Q: What is the target, and where is the site?

A: It is a YkgJ family cysteine cluster protein from the PVC group of bacteria. The site combines acidic helical residues, a hydrophobic patch of leucines and a basic loop.

Q: The target sequence is: MGTWNCQRCGNCCRWPGIVKVNDTEIANIAKYLEMNEDDFLDQYTELRPDRKGLTLISKEDDSCIFLEGKNHCTIQPVKPQQCSDFLVKWFPKPEDNCDAIYTEDENSS

The starting binder, an 88-residue minibinder, is: GPNNYYHRRPKFKRFFDKKLGATFTLAALNEYEAYAIVADKNGNEVAIIIFDYKYAEYDKKEVLSVFSEKEIEEIIRIVIEEWKKLIQ

Backbone model:
Amino acid sequence: MGTWNCQRCGNCCRWPGIVKVNDTEIANIAKYLEMNEDDFLDQYTELRPDRKGLTLISKEDDSCIFLEGKNHCTIQPVKPQQCSDFLVKWFPKPEDNCDAIYTEDENSS
Amino acid sequence: GPNNYYHRRPKFKRFFDKKLGATFTLAALNEYEAYAIVADKNGNEVAIIIFDYKYAEYDKKEVLSVFSEKEIEEIIRIVIEEWKKLIQ
């Protein structure tokens, strides 16, 4: 058994795809940004392609709207669960551009 | 881009109904199309209702597992009312 250790490359915020945002996360992110919830939705969200919920919007280059510079997420303390689950519940494939390092548990195999 | 009216984003309105114990996130595209995402009191998104002109479409088994038929009728009424306000 082992763990993945993030190297803060920022590339997971550049992968194309959706970043699901649910009811509780909308409230938490809007509060963190000191925005009215309707204004937050209008500015930073869109209907998911499957029409089953909302996604954060992306910049023109497909990176997350909240990615700043190389690896800074401007909403890090309140990032969506999908982002918090990366390297915990879902993991990069070999072909993904992620610098995370897998480390075996010292006393396991 | 975002200035191209063919790629218009929805107008959003979020509101809570205490009687139903539910939060609604309305995405109104125009007077003919809208979506309502329904979350329960715990923040779980339990349903989505699709409005196409004068019809409401939803997964009946999914929605009836949470709301009675009378409550669904009330949800539809409330959402249509908010939709009309939002697109004016």

How are its mutants judged?

A: Every structure and outcome here is computed, with no affinity measured. Each mutant is compared with the current lead, initially the starting binder. Mutations always refer to the binder.

Q: Phe12 rests against target Leu41, Asp42, Glu46 and Leu54, Asn42 grazes target Thr24, and Ile48 touches target Lys52. Is Phe12→Gln + Asn42→Leu + Ile48→Gln expected to increase affinity?

A: No, a large decrease is expected, with no reliable bound structure. Polar glutamine probably covers the leucines poorly, though the three mutations share the blame.

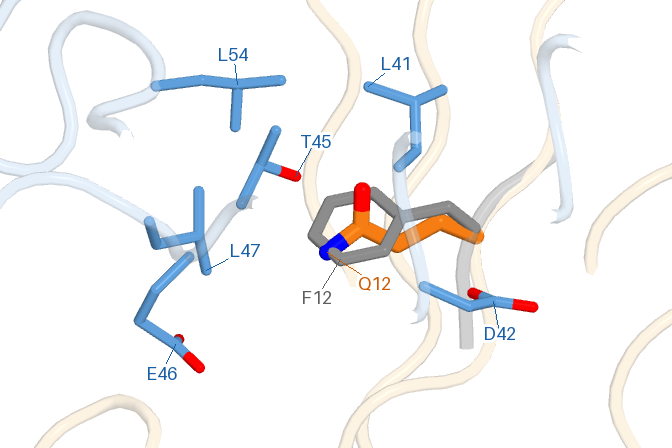
Phe12→Gln overlaid on the lead's pose near target Leu41 and Leu54, with the old side chain gray, the new one orange and target residues blue. The close-ups each come from a single predicted structure, whose polar contacts are dashed; the text follows the consensus of the predictions, so the two can differ.

Q: Lys13 pairs with target Asp38, and Leu29 brushes target Leu47. Arg14 forms salt bridges with target Asp23 and Glu37 while lying against Ile26 and Leu41. Would Lys13→Phe + Arg14→Val + Leu29→Gln make a poorer binder?

A: Yes, a much poorer one is predicted, without a trustworthy pose. Removing two positive charges facing acidic helices is the likely cause.

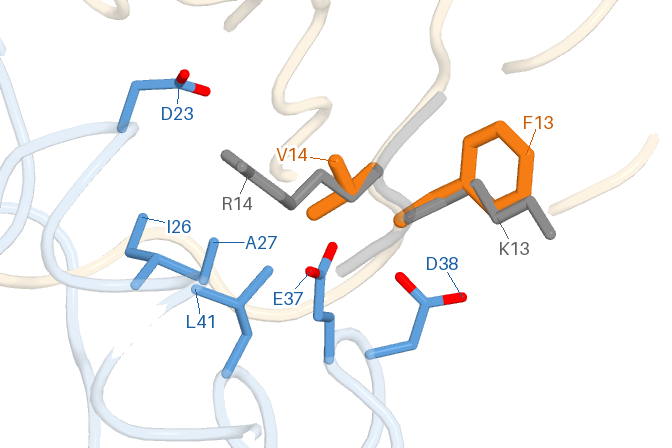
Arg14→Val and Lys13→Phe overlaid on the lead's pose near target Asp23, Glu37 and Asp38.

Q: Arg9 hydrogen-bonds to the target backbone at Asp42 and Thr45 and pairs with Glu46. Tyr35 touches target Leu47 and Arg51, and Ile48 target Lys52. Does the binder attach better after Arg9→Lys + Tyr35→Gln + Ile48→Leu?

A: No, it is predicted to attach about as before. Lys9 keeps the backbone bonds but loses the salt bridge, Gln35 retains target Leu47, and Leu48 retains target Lys52. Enough of the original interface apparently survives.

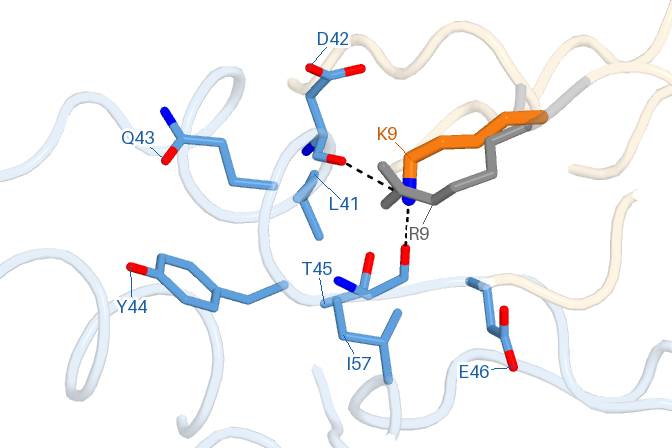
Arg9→Lys near target Asp42, Thr45 and Glu46.

Q: Pro10 sits on target Leu47, Lys11 skims target Asp42, and Phe12 covers the leucine patch. With Pro10→Ala + Lys11→Ala + Phe12→Met, would binding strengthen?

A: No, predicted binding weakens sharply, and no dependable pose emerges. Methionine is hydrophobic too, so the ring's shape may matter, as may proline's rigidity.

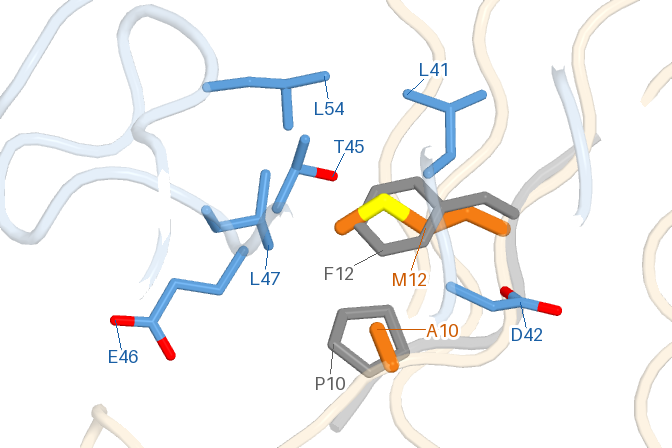
Phe12→Met and Pro10→Ala near target Leu41, Leu47 and Leu54.

Q: Tyr55, in a strand, and Lys61 and Ser65, in a helix, have no lasting target contacts. How does binding shift with Tyr55→Phe + Lys61→Asp + Ser65→Arg?

A: It shows no real predicted shift. The replacements also stay off the interface, which probably explains the tolerance.

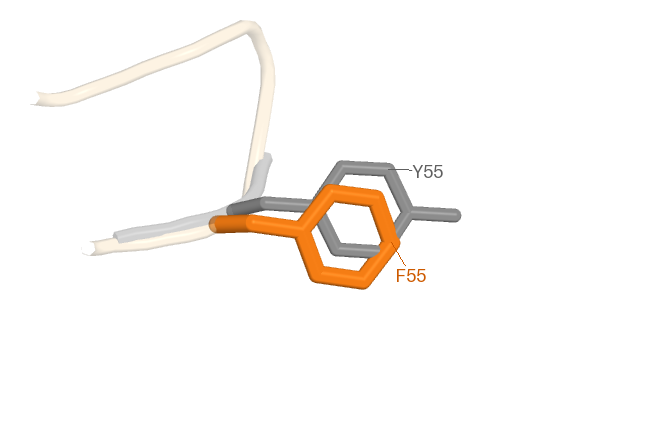
Tyr55→Phe, with no target residue close enough to draw.

Q: Pro10 touches target Leu47, Arg14 bridges target Asp23 and Glu37, and Thr25 meets target Leu41. Does Pro10→Ile + Arg14→Lys + Thr25→Val cost any binding?

A: Yes, the predicted loss is large, leaving no convincing pose. Lysine keeps the charge but lacks arginine's broad, flat hydrogen-bonding group. That could matter, as could losing the proline.

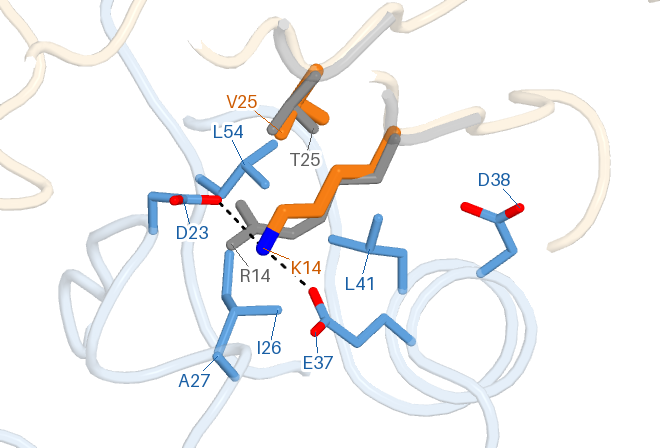
Arg14→Lys and Thr25→Val near target Asp23, Glu37 and Leu41.

Q: In the first strand, Phe12 covers the target's leucines while Lys13 and Arg14 pair with its acids. Is Phe12→His + Lys13→Asn + Arg14→Lys expected to raise affinity?

A: No, a steep drop is expected, and the binder's placement is uncertain. Histidine offers a more polar ring and asparagine no charge, so both kinds of contact plausibly suffer.

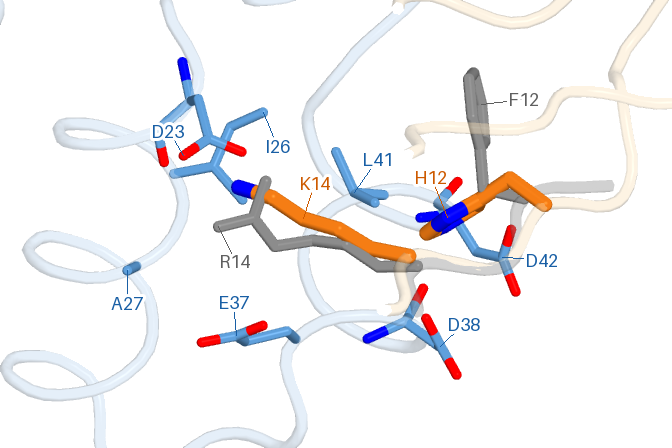
Arg14→Lys and Phe12→His overlaid on the lead's pose near target Asp23, Glu37 and Leu41.

Q: Suppose Pro10→Lys + Arg14→Glu replaced the residues touching target Leu47 and bridging target Asp23 and Glu37. Would the binder be poorer?

A: Yes, far poorer in the prediction, with no credible complex. Glutamate would probably be repelled by those acids, although its effect is not isolated.

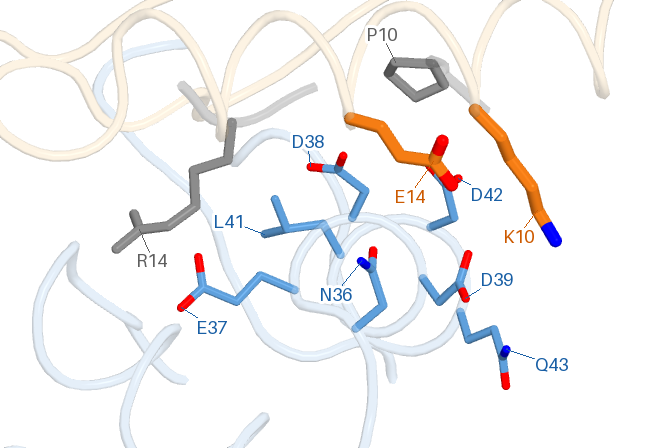
Arg14→Glu and Pro10→Lys overlaid on the lead's pose near target Glu37, Asp38 and Asp42.

Q: Does attachment improve after Phe12→Gln + Lys13→Phe + Arg14→Tyr, which alters the strand facing target Leu41, Asp38 and Glu37?

A: No, predicted attachment is much weaker, with no settled pose. The new rings cannot form salt bridges and presumably cannot stand in for the one removed at position 12.

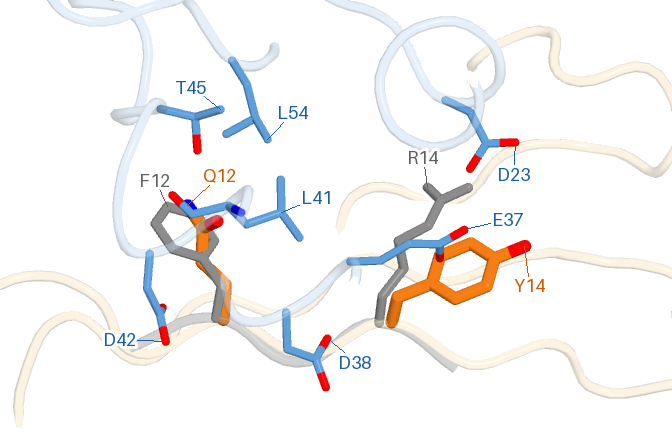
Arg14→Tyr and Phe12→Gln overlaid on the lead's pose near target Asp23, Glu37 and Leu41.

Q: Arg14 touches target Ile26 and Leu41 besides the acids, Tyr35 touches target Leu47 and Arg51, and Ile48 target Lys52. If the binder carried Arg14→Lys + Tyr35→Ala + Ile48→Val, would binding get stronger?

A: No, it would weaken greatly in the model. Lys14 keeps both salt bridges but loses target Ile26, Leu41 and the bond to the Asp23 backbone. Ala35 loses target Arg51, and Pro10 leaves target Leu47. Thinner packing seems to outweigh new contacts from the binder's Glu33 and Ile50 to target Arg51.

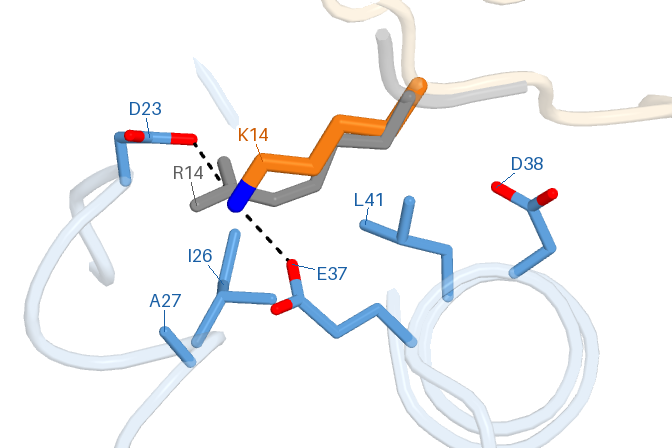
Arg14→Lys near target Asp23, Ile26, Glu37 and Leu41.

Q: Arg9, Lys13 and Arg14 all form salt bridges with the target. How does binding shift with Arg9→Lys + Lys13→Arg + Arg14→Lys?

A: The predicted shift is downward. Arg13 still pairs with target Asp38, but Lys9 loses target Glu46, and Lys14 again misses target Ile26 and Leu41. Every charge is preserved, so side-chain shape appears to count.

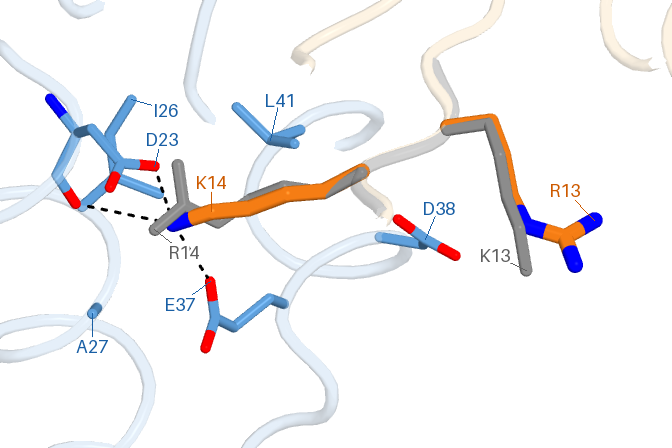
Arg14→Lys and Lys13→Arg near target Asp23, Glu37 and Asp38.

Q: Loop residues Asn3 and Arg8 have no stable contacts, while Ile37, in the third strand, touches target Gly53 and Leu54. Does Asn3→Pro + Arg8→Glu + Ile37→Phe cost anything?

A: No, it gains predicted binding and becomes the current lead. Phe37 lies against target Arg51, Lys52 and Gly53, while Pro3 and Glu8 make no regular contact. A broad ring may suit this loop, where glycine leaves room, but no mutation is tested alone.

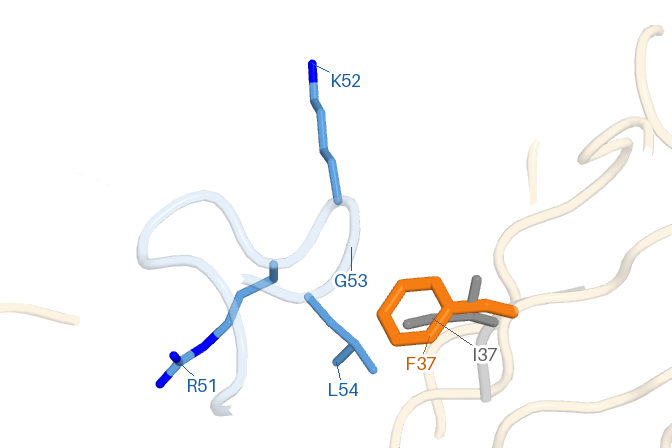
Ile37→Phe near target Arg51, Lys52, Gly53 and Leu54.

Q: In this lead, Pro3 is free, Tyr35 touches target Leu47 and Arg51, and Glu45 touches target Asn22 and bonds to the Asp23 backbone. Is Pro3→Asn + Tyr35→Phe + Glu45→Tyr expected to increase affinity?

A: No, little change is expected. Phe35 keeps both partners, and Tyr45 trades the hydrogen bond for packing against target Asp23. That may offset the salt bridges lost by Arg9 and Lys13.

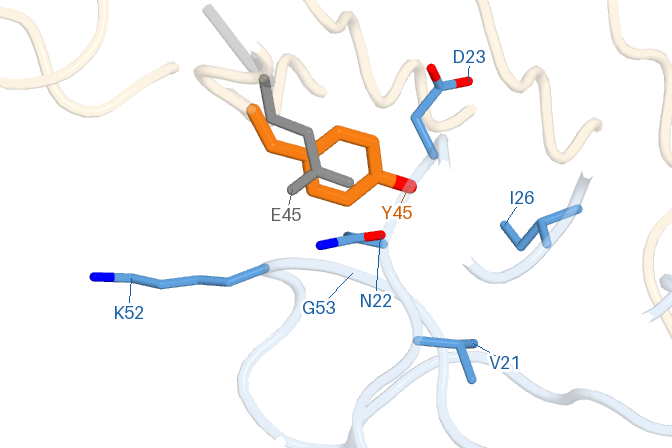
Glu45→Tyr near target Asn22 and Asp23.

Q: Suppose those same residues, with the same contacts, underwent Pro3→Val + Tyr35→Asp + Glu45→Ser. Would the binder be poorer?

A: No, it is modelled as about equally good. Asp35 pairs with target Arg51, Val3 reaches target Glu46 and Ile57, and Ser45 loses contact. Gains and losses may cancel.

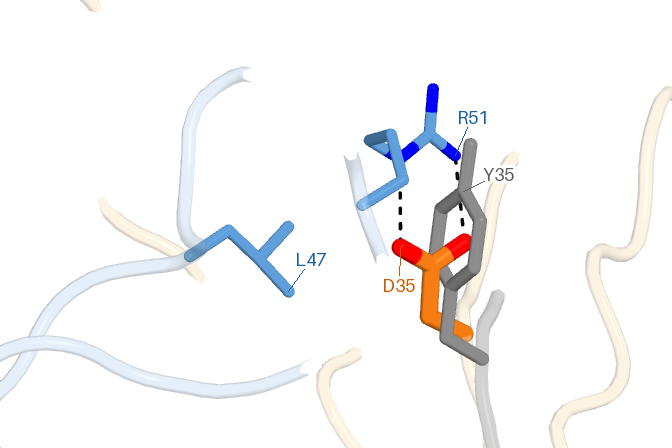
Tyr35→Asp near target Leu47 and Arg51.

Q: Arg9 still bonds to the target's backbone and Glu46, and Arg14 still bridges target Asp23 and Glu37. Does the binder attach better after Arg9→Lys + Arg14→Tyr?

A: No, far less well in the prediction, with no reliable pose. Lys9 was tolerated in an earlier mutant, so suspicion falls mainly on losing Arg14.

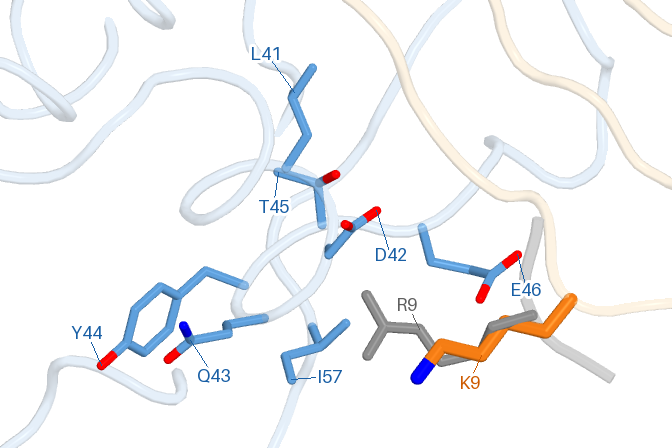
Arg9→Lys overlaid on the lead's pose near target Asp42, Thr45 and Glu46.

Q: His7 hydrogen-bonds to target Glu46, and Phe37 lies along the target's Arg51 loop. With His7→Gln + Phe37→Lys, would binding strengthen?

A: No, computed binding falls steeply and the pose becomes doubtful. Lysine removes the ring and brings positive charge near target Arg51 and Lys52, a plausible penalty, though losing His7 may contribute.

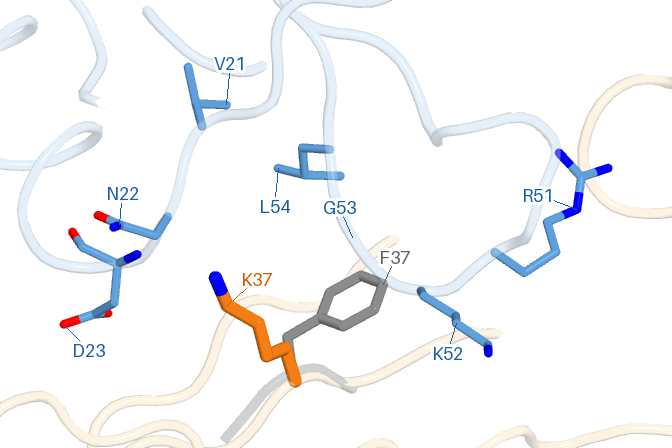
Phe37→Lys overlaid on the lead's pose near target Arg51, Lys52 and Gly53.

Q: Neither Pro3 nor Ile49, in the fourth strand, keeps a target contact. How does binding shift with Pro3→Ser + Ile49→Ala?

A: It is predicted to shift upward, making this the current lead. Ser3 only grazes target Ser58 and Glu60, and Ala49 has no steady partner. The binder's Thr25 and Ala47 gain contacts with target Leu41 and Lys52, respectively, while Lys13 loses its salt bridge and Phe12 some contacts. These changes do not clearly explain the gain.

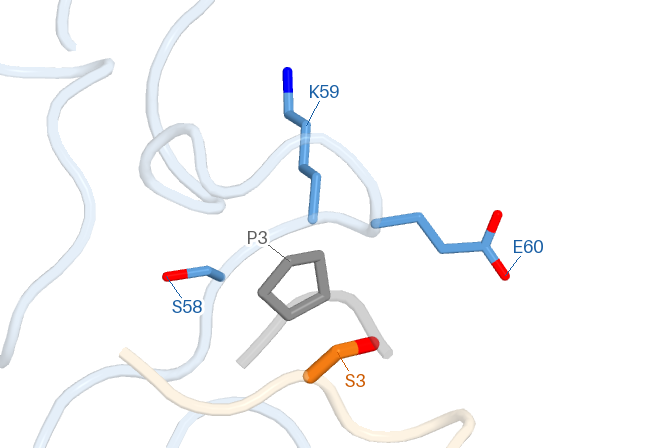
Pro3→Ser near target Ser58 and Glu60, with the previous binder overlaid on the new pose.

Q: Which design is best overall?

A: That one, carrying Asn3→Ser + Arg8→Glu + Ile37→Phe + Ile49→Ala relative to the start. Its predicted binding is far better than the starting binder's, and its modelled interface is confident.

Its sequence is: GPSNYYHERPKFKRFFDKKLGATFTLAALNEYEAYAFVADKNGNEVAIAIFDYKYAEYDKKEVLSVFSEKEIEEIIRIVIEEWKKLIQ

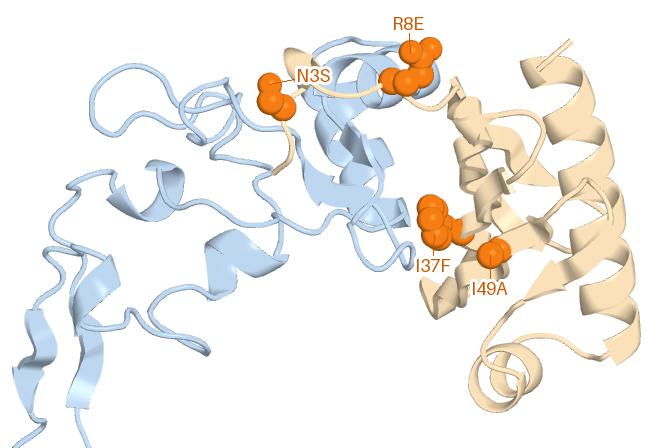
The final complex, with the target pale blue, the binder pale orange and side chains differing from the start as orange spheres.

Q: What does this target want from a binder?

A: The predictions favor arginine at binder position 14, pairing with target Asp23 and Glu37 while covering Ile26 and Leu41. They favor Phe12 and Pro10 over the target's leucines, Phe37 along its Arg51 loop, and a positive side chain at position 9 to bond with its backbone. Binder positions 35 and 45 accept varied side chains.

Since mutations came in groups, these assignments are inferences. Still, the predictions argue against replacing Arg14, even with lysine, giving up Phe12 or Pro10, or putting positive charge at position 37.